# Fitting a helical minibinder to an aryl-sulfate sulfotransferase

This site on an alphaproteobacterial aryl-sulfate sulfotransferase posed a mixed chemical problem. Its helices presented aromatic and aliphatic side chains among arginines, while a neighbouring glycine-rich loop offered exposed backbone. A binder had to cover the greasy surface without stranding those polar groups away from water. All structures and outcomes here came from a structure prediction model rather than measurement, so real binding may differ.

Target sequence, possibly a single domain: MTGRPRKRSLTLRGHRTSVSLEDPFWQAFREIAAAEGRALNDLAAEIDAARPPGMGLASAIRVHVLAHYRGG

Starting minibinder, 93 residues: STPEEHRIRATAELLTDILLFIAALIGFAKSAGEDAKEILKKLRALRKEAEALQARVKEGGLEEPARRVQSKVNALHWQILEILGAQYARRNQ

Co-folded model of the target and the binder:
Amino acid sequence: MTGRPRKRSLTLRGHRTSVSLEDPFWQAFREIAAAEGRALNDLAAEIDAARPPGMGLASAIRVHVLAHYRGG
Amino acid sequence: STPEEHRIRATAELLTDILLFIAALIGFAKSAGEDAKEILKKLRALRKEAEALQARVKEGGLEEPARRVQSKVNALHWQILEILGAQYARRNQ
């Protein structure tokens, strides 16, 4: 495992929350948002709204990162 | 509710998250093909382990085993990211 998860702050629709993500995944998430021309919090809010019931936000963000590199 | 009841509930929620995440990872591993063949086998074994823990979660005392499964799943997730990232780079050359 590369690095320990670290708490990351997000603001989703005006509400502060946090996710625990390792540096490589957090950096990839930020890069994807930037490449799409989207504010990070807006992308996170979309992911949060679309995730399956029971899947944590951190897991959902990880899935989003993997989907990007798979090719959509 | 008691501290033990809170731990059981948190562990049950963690196992639900783990199982949903494993299901997604199995899909990504399949799409990565031969490069992720061993990872796919490990994910299937971890799914069985997580299912067994979930079936027993009300007994209590499964916090550490659940966190160990989570840790192993996260390590496999990193390996899938490496494989997909390399495939992505080749496709975009």
């Amino acid at each position: 495992m590369t690095g320990r998860p670290r708490k990351r702050s997000l603001t989703l629709r005006g509400h502060r929350t946090s996710v625990s993500l390792e540096d490589p995944f957090w950096q990839a998430f930020r890069e994807i948002a930037a490449a799409e021309g989207r504010a990070l919090n807006d992308l996170a809010a979309e992911i949060d709204a679309a995730r399956p019931p029971g899947m944590g936000l951190a897991s959902a963000i990880r899935v989003h990162v993997l989907a990007h590199y798979r090719g959509g | 509710s008691t501290p033990e009841e809170h731990r059981i509930r948190a562990t049950a929620e963690l196992l639900t998250d783990i199982l949903l995440f494993i299901a997604a990872l199995i899909g990504f591993a399949k799409s990565a093909g031969e490069d992720a063949k061993e990872i796919l086998k490990k994910l299937r074994a971890l799914r069985k382990e997580a299912e067994a823990l979930q079936a027993r979660v009300k007994e209590g005392g499964l916090e550490e085993p659940a966190r160990r499964v989570q840790s192993k799943v996260n390590a496999l997730h990193w390996q899938i990211l490496e494989i997909l990232g390399a495939q992505y780079a080749r496709r975009n050359q």

Binder helix 1 ran from the target loop at G54–G56 along the target helix carrying S59, V63, L66 and R70. Binder helix 3 covered target F25, L66 and Y69. Each variant was compared with the parent sequence, meaning the best design up to that point, and every edit was in the binder.

## Helix 3 at target F25 and Y69

W78M made the design far less likely to bind, by the model. The tryptophan had rested against target T2 and F25, and with methionine the binder could not be placed reliably. Losing the broad ring may have cost more than this particular sequence could spare.

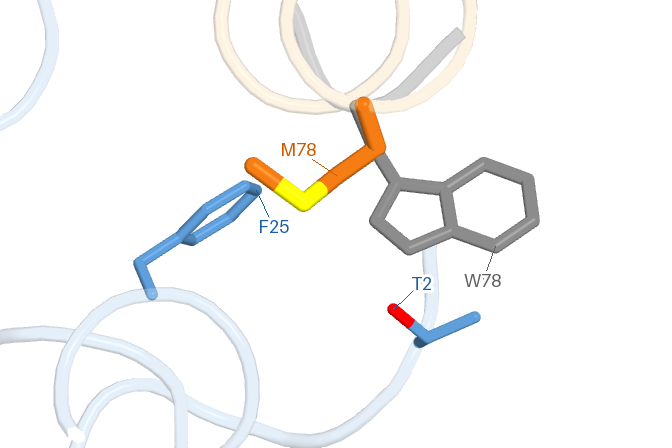
Binder edit W78M near target T2 and F25, with the old side chain gray, the new one orange and target residues blue. Throughout, dashed lines are the polar contacts of just the one model drawn; some don't hold up in repeat predictions, and the text doesn't count them.

Y88H was more likely to bind in the prediction and became the parent sequence. Both rings lay against target Y69 from the far end of helix 3. The smaller histidine may have suited that edge better, though the shared contact did not explain the gain.

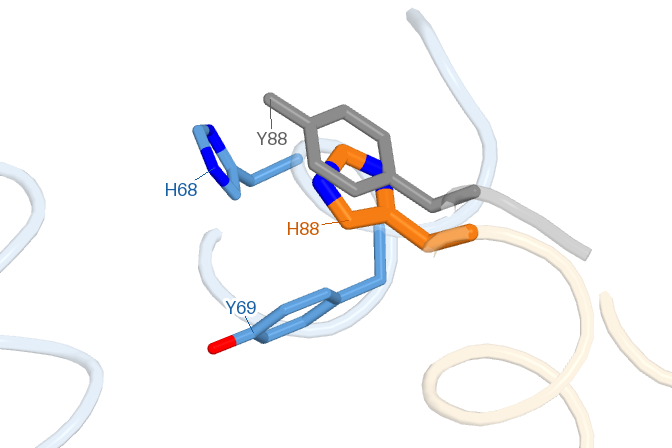
Binder edit Y88H beside target H68 and Y69.

## Both binder helices along the target helix

G27A, S31L and N74D together left binding far less likely, by the model. Binder G27 had lacked a steady partner, S31 had met target R70, and N74 had grazed target E22 and R62. No dependable complex emerged. Crowding near R70 or an acid near E22 could have contributed, but the edits were not separated.

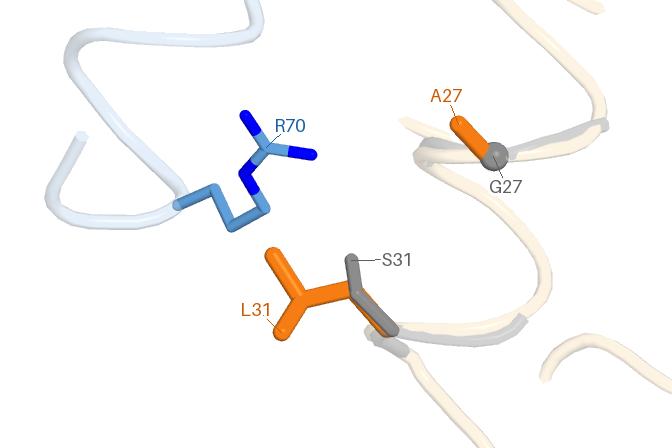
Binder edits S31L and G27A with target R70.

The model rated F21W, W78I and R91W far less likely to bind. At 21, tryptophan kept target R62 and V63 but lost S59. Isoleucine at 78 met target E22 instead of T2, P24 and F25, and tryptophan at 91 gave up the arginine's hydrogen bond to the target Y69 backbone. Any of these losses could have mattered.

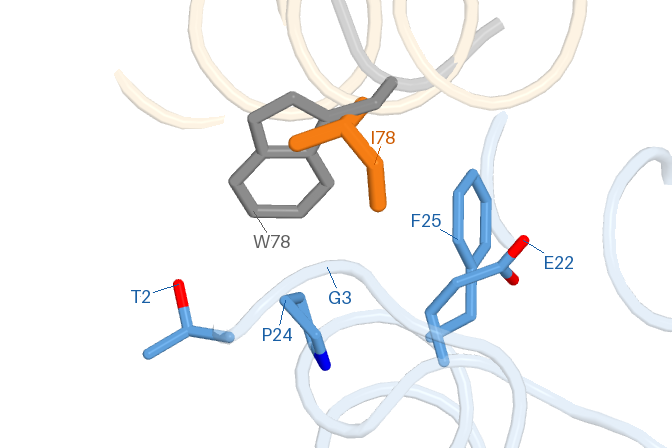
Binder edit W78I among target T2, E22, P24 and F25.

With L20V, F28Q and L81V, predicted binding became far less likely. Binder L20 had covered target G54 and M55, F28 had spanned target V63, L66, A67 and R70, and L81 had sat among target F25, L66 and Y69. All three edits removed nonpolar surface, a plausible reason the binder found no settled position.

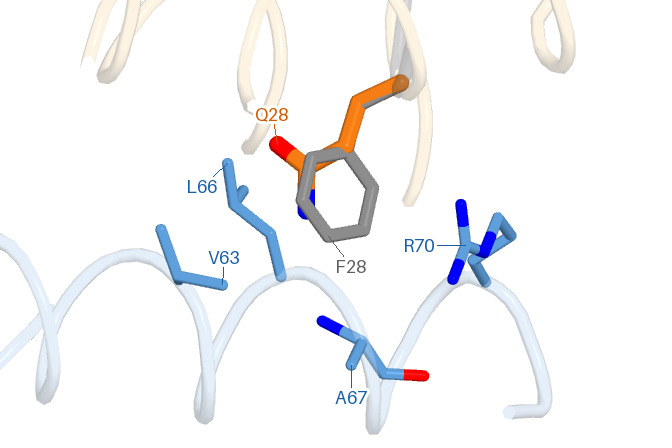
Binder edit F28Q facing target V63, L66, A67 and R70.

T16Y alone was far less likely to bind, according to the model. Either side chain touched target G54, while binder D17 lost contact with target M55 and binder H77 lost its hydrogen bond to target R62. A bulky ring against the loop may have shifted the binder, though those losses need not have been the cause.

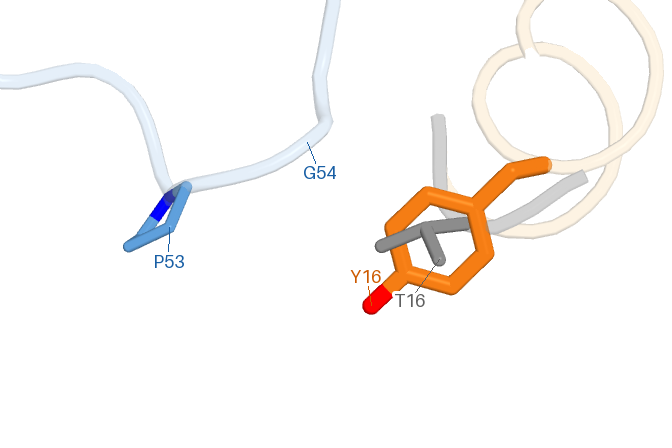
Binder edit T16Y next to target P53 and G54.

Combining F21D, A24W and F28Y made binding far less likely in the model, with no reliable arrangement of the chains. Binder F21 had lain across target S59, R62 and V63, A24 had just reached V63, and F28 had covered the next stretch of that helix. Charge, bulk and a hydroxyl arrived together on a largely nonpolar face, so none could be singled out.

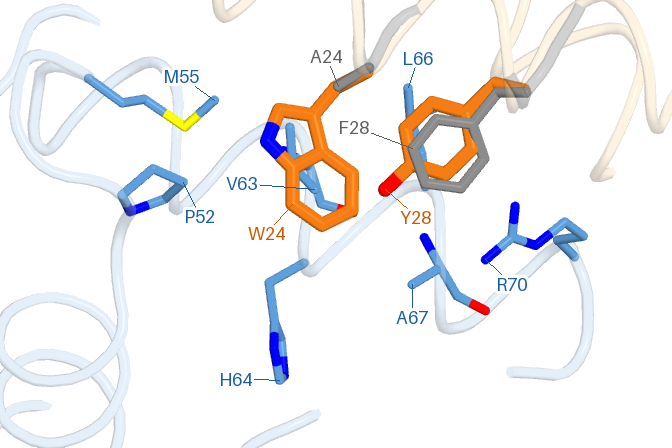
Binder edits F28Y and A24W near target M55, V63, L66, A67 and R70.

## The nonpolar patch around target L66 and F25

The variant carrying W78D, L84M and H88V was computed to be far less likely to bind. In the parent sequence, W78 had covered target T2, P24 and F25, L84 had met target L66, Y69 and R70, and H88 had also met Y69. The new placement was uncertain. A carboxylate beside target F25 was a reasonable suspect, but it was never tested alone.

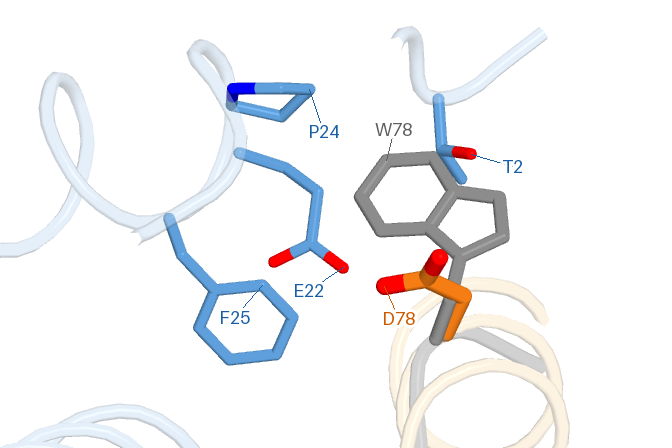
Binder edit W78D near target T2, E22, P24 and F25.

F28V by itself left the design far less likely to bind, by the model. The phenyl ring had stretched across target V63, L66, A67 and R70, and without it no convincing complex formed. Valine was also hydrophobic but probably too short to fill that space.

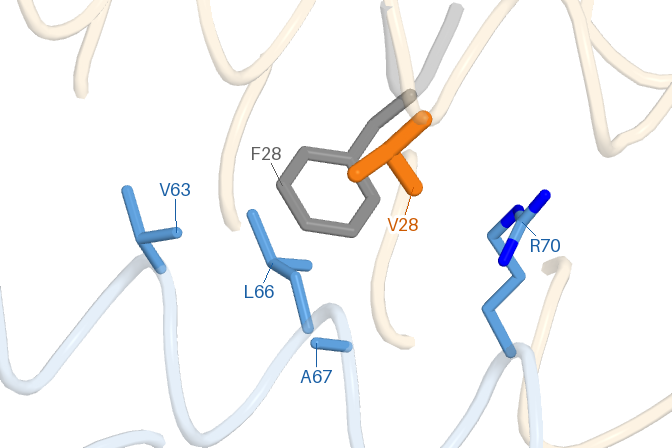
Binder edit F28V opposite target V63, L66, A67 and R70.

L81Y was predicted to be about as likely to bind as the parent sequence and was not kept. Tyrosine retained target L66 and Y69 and traded F25 for target A28 and V65, while binder L84 lost target R70. The position apparently had room for a ring, with gains offsetting losses.

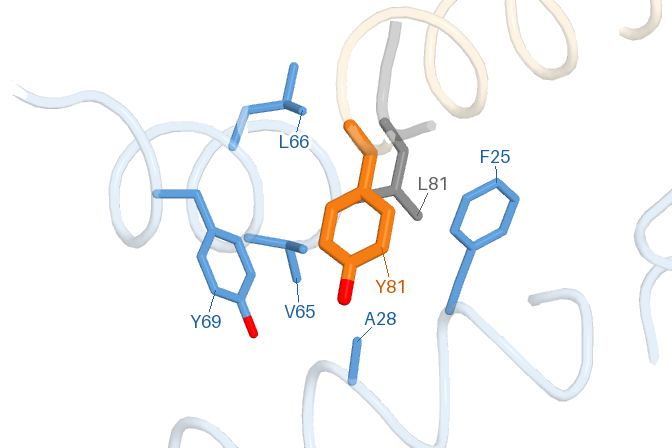
Binder edit L81Y among target F25, A28, V65, L66 and Y69.

W78M, now in the sequence carrying H88, left the modelled likelihood of binding about unchanged and was not adopted. Methionine kept target P24 and F25 and exchanged T2 for E22, while binder L81 gained target P24. Only Y88H distinguished this from the earlier W78M variant, so the need for tryptophan seemed to depend on the rest of the interface.

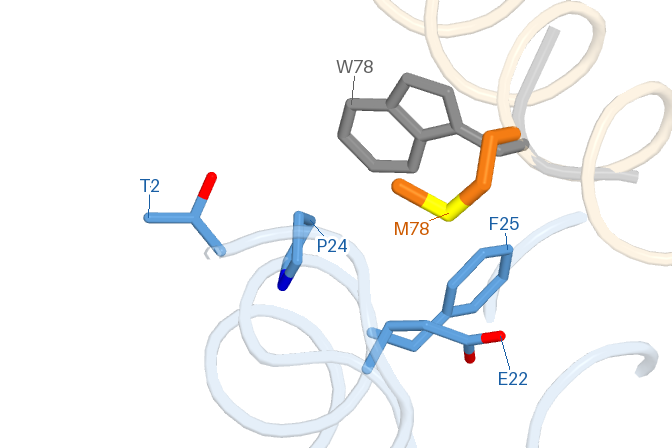
Binder edit W78M beside target T2, E22, P24 and F25.

By the model, L81E was far less likely to bind. Leucine had nestled among target F25, L66 and Y69, whereas glutamate gave no trustworthy complex. Burying a carboxylate without a partner is costly, which could explain why the site accepted tyrosine but not an acid.

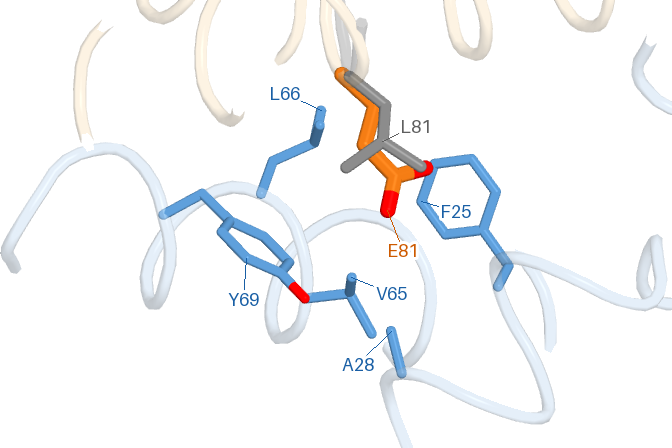
Binder edit L81E facing target F25, V65, L66 and Y69.

## The target loop and S59

D17N made predicted binding far less likely. The aspartate on helix 1 had touched target M55 and hydrogen bonded to target S59 and the G56 backbone, and asparagine left the binder without a clear position. Since the two are similar in size, the charge or the pair of acceptor oxygens probably mattered.

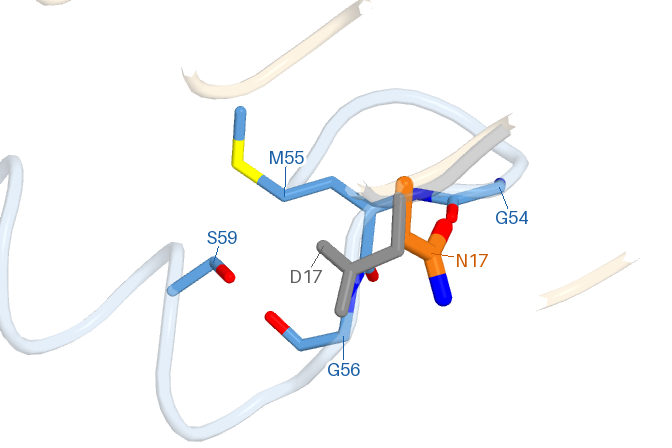
Binder edit D17N at target G54, M55, G56 and S59.

E13T, D17I and H77E together were also far less likely to bind in the model. Binder E13 had only brushed target G54, while H77 had touched target F25 and hydrogen bonded to R62. No reliable complex remained. Isoleucine could not make the side-chain hydrogen bonds of D17, consistent with the D17N result, although the other edits may have contributed.

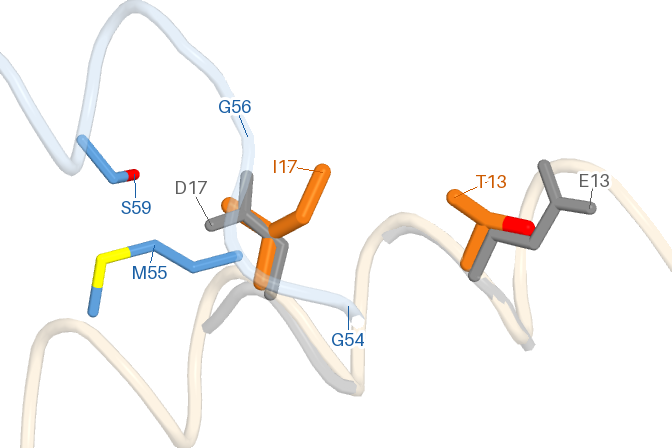
Binder edits D17I and E13T near target G54, M55, G56 and S59.

## Across the face from target S59 to Y69

F21V, W78M and G85K gave a design more likely to bind, by the model, and all three entered the parent sequence. Valine only skimmed target M55 and S59, where phenylalanine had covered S59, R62 and V63. Methionine met target E22, P24 and F25, and lysine lay against target Y69, which glycine had hardly reached.

Binder A24 also settled onto target V63 and binder L81 onto target P24, although the D17 contact with target M55 and the H77 hydrogen bond to target R62 disappeared. Less bulk at 21 and more reach at 85 may have improved the seating, but neither edit was isolated.

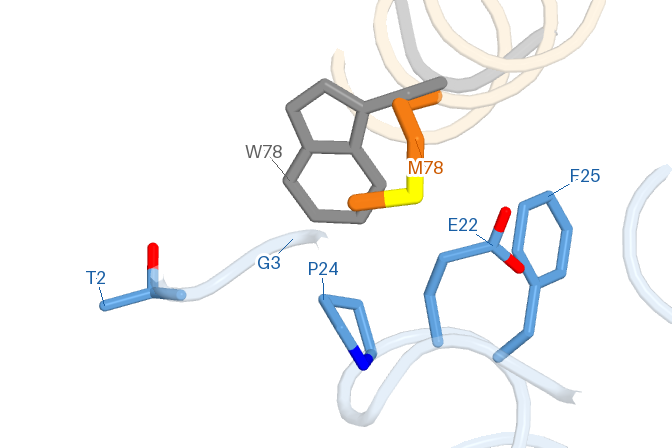
Binder edit W78M with target T2, G3, E22, P24 and F25.

L20M, F28Y and L81H made the design far less likely to bind in the prediction. Methionine added target P52 and P53 to the loop contacts, tyrosine lost target V63, and histidine lost target P24. Binder L84 also came away from target Y69 and R70. Wider loop coverage apparently could not offset a more polar core.

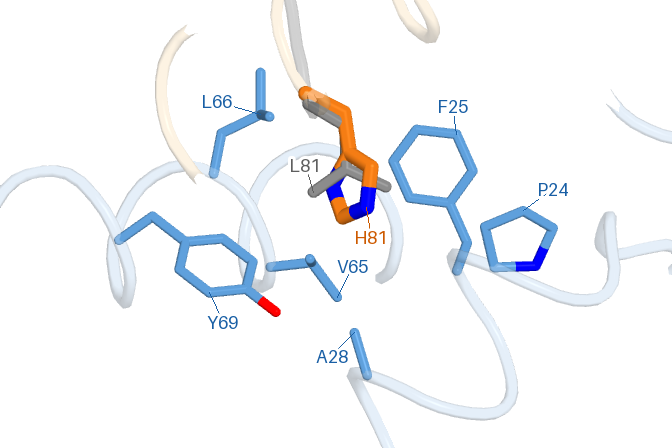
Binder edit L81H among target P24, F25, L66 and Y69.

The model found H77A more likely to bind, and the edit was carried forward. Histidine had contacted target F25, R62 and L66, while alanine kept only F25. However, binder V21 now rested on target S59 and binder M78 reached target G3, suggesting that a smaller residue on helix 3 let other side chains fit more closely.

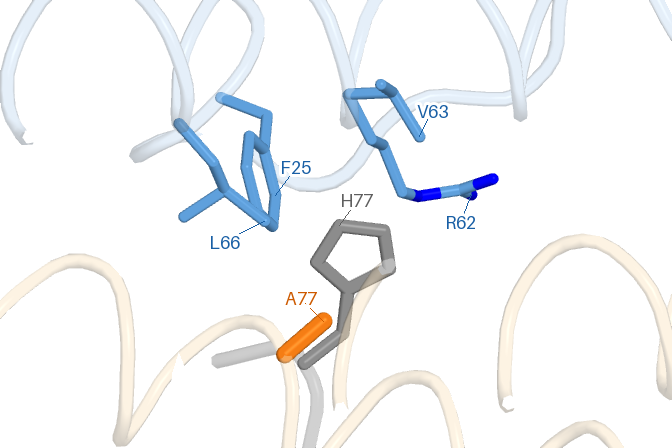
Binder edit H77A near target F25, R62, V63 and L66.

V21S was about equally likely to bind, by the model, so valine stayed. Serine replaced packing against target S59 with a hydrogen bond to it. Binder D17 regained target M55 while binder A24 lost target V63, and these exchanges seemed to cancel.

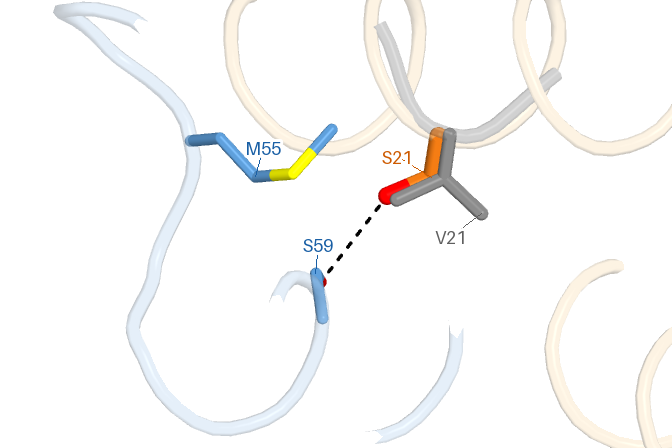
Binder edit V21S beside target M55 and S59.

With D17T, L81V and H88M, binding was predicted to be far less likely. Threonine hydrogen bonded to the target G54 backbone instead of G56 and S59, valine lost target P24, and methionine kept target Y69 while adding G72. Binder T16, V21 and A24 lost their packing too, so helix 1 may have slipped, though no single edit could be blamed.

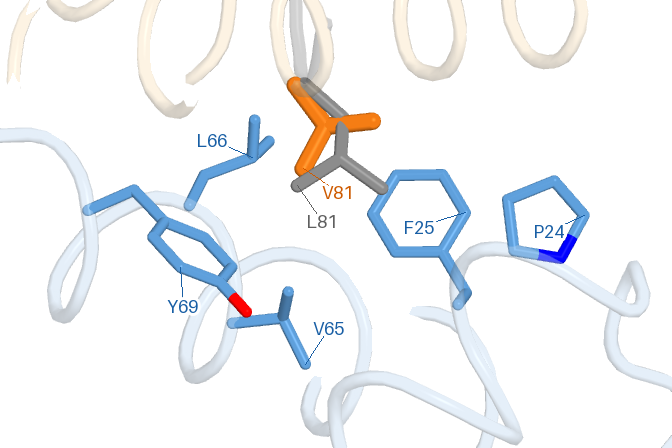
Binder edit L81V among target P24, F25, V65, L66 and Y69.

## The whole interface

The best design carried F21V, H77A, W78M, G85K and Y88H. By the model, it was far more likely to bind than the start, and its interface was predicted with confidence.

Final sequence: STPEEHRIRATAELLTDILLVIAALIGFAKSAGEDAKEILKKLRALRKEAEALQARVKEGGLEEPARRVQSKVNALAMQILEILKAQHARRNQ

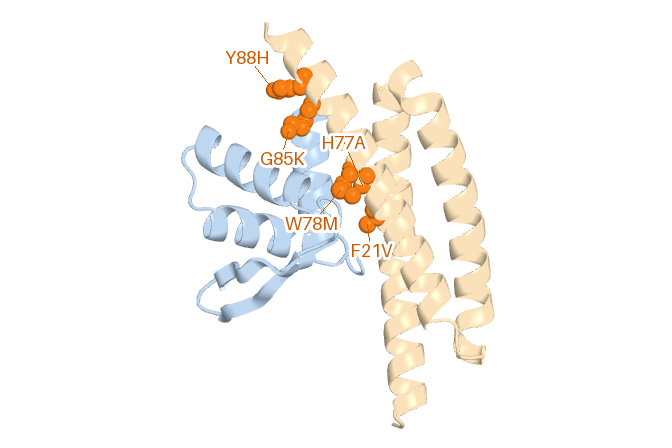
The final complex, with the target pale blue, the binder pale orange and side chains that differ from the start as orange spheres.

On binder helix 1, the predictions favored an aspartate at 17, hydrogen bonded to target G56 and S59, and a phenylalanine at 28 spanning target V63 to R70. On helix 3 they favored a large, uncharged residue at 81, leucine or tyrosine, against target L66 and Y69. Binder L20, I80 and L84 extended the nonpolar face, though none was tested alone.

Around that core, the predictions favored alanine at binder position 77 and histidine at 88, with valine and serine about equal at 21. Methionine at 78 was tolerated once H88 was present, and lysine at 85 belonged to a favorable combination. The changes they argued against were replacing the carboxylate at 17, shrinking the ring at 28 to valine, burying an acid at 81 and setting a bulky aromatic at 16 against the target loop.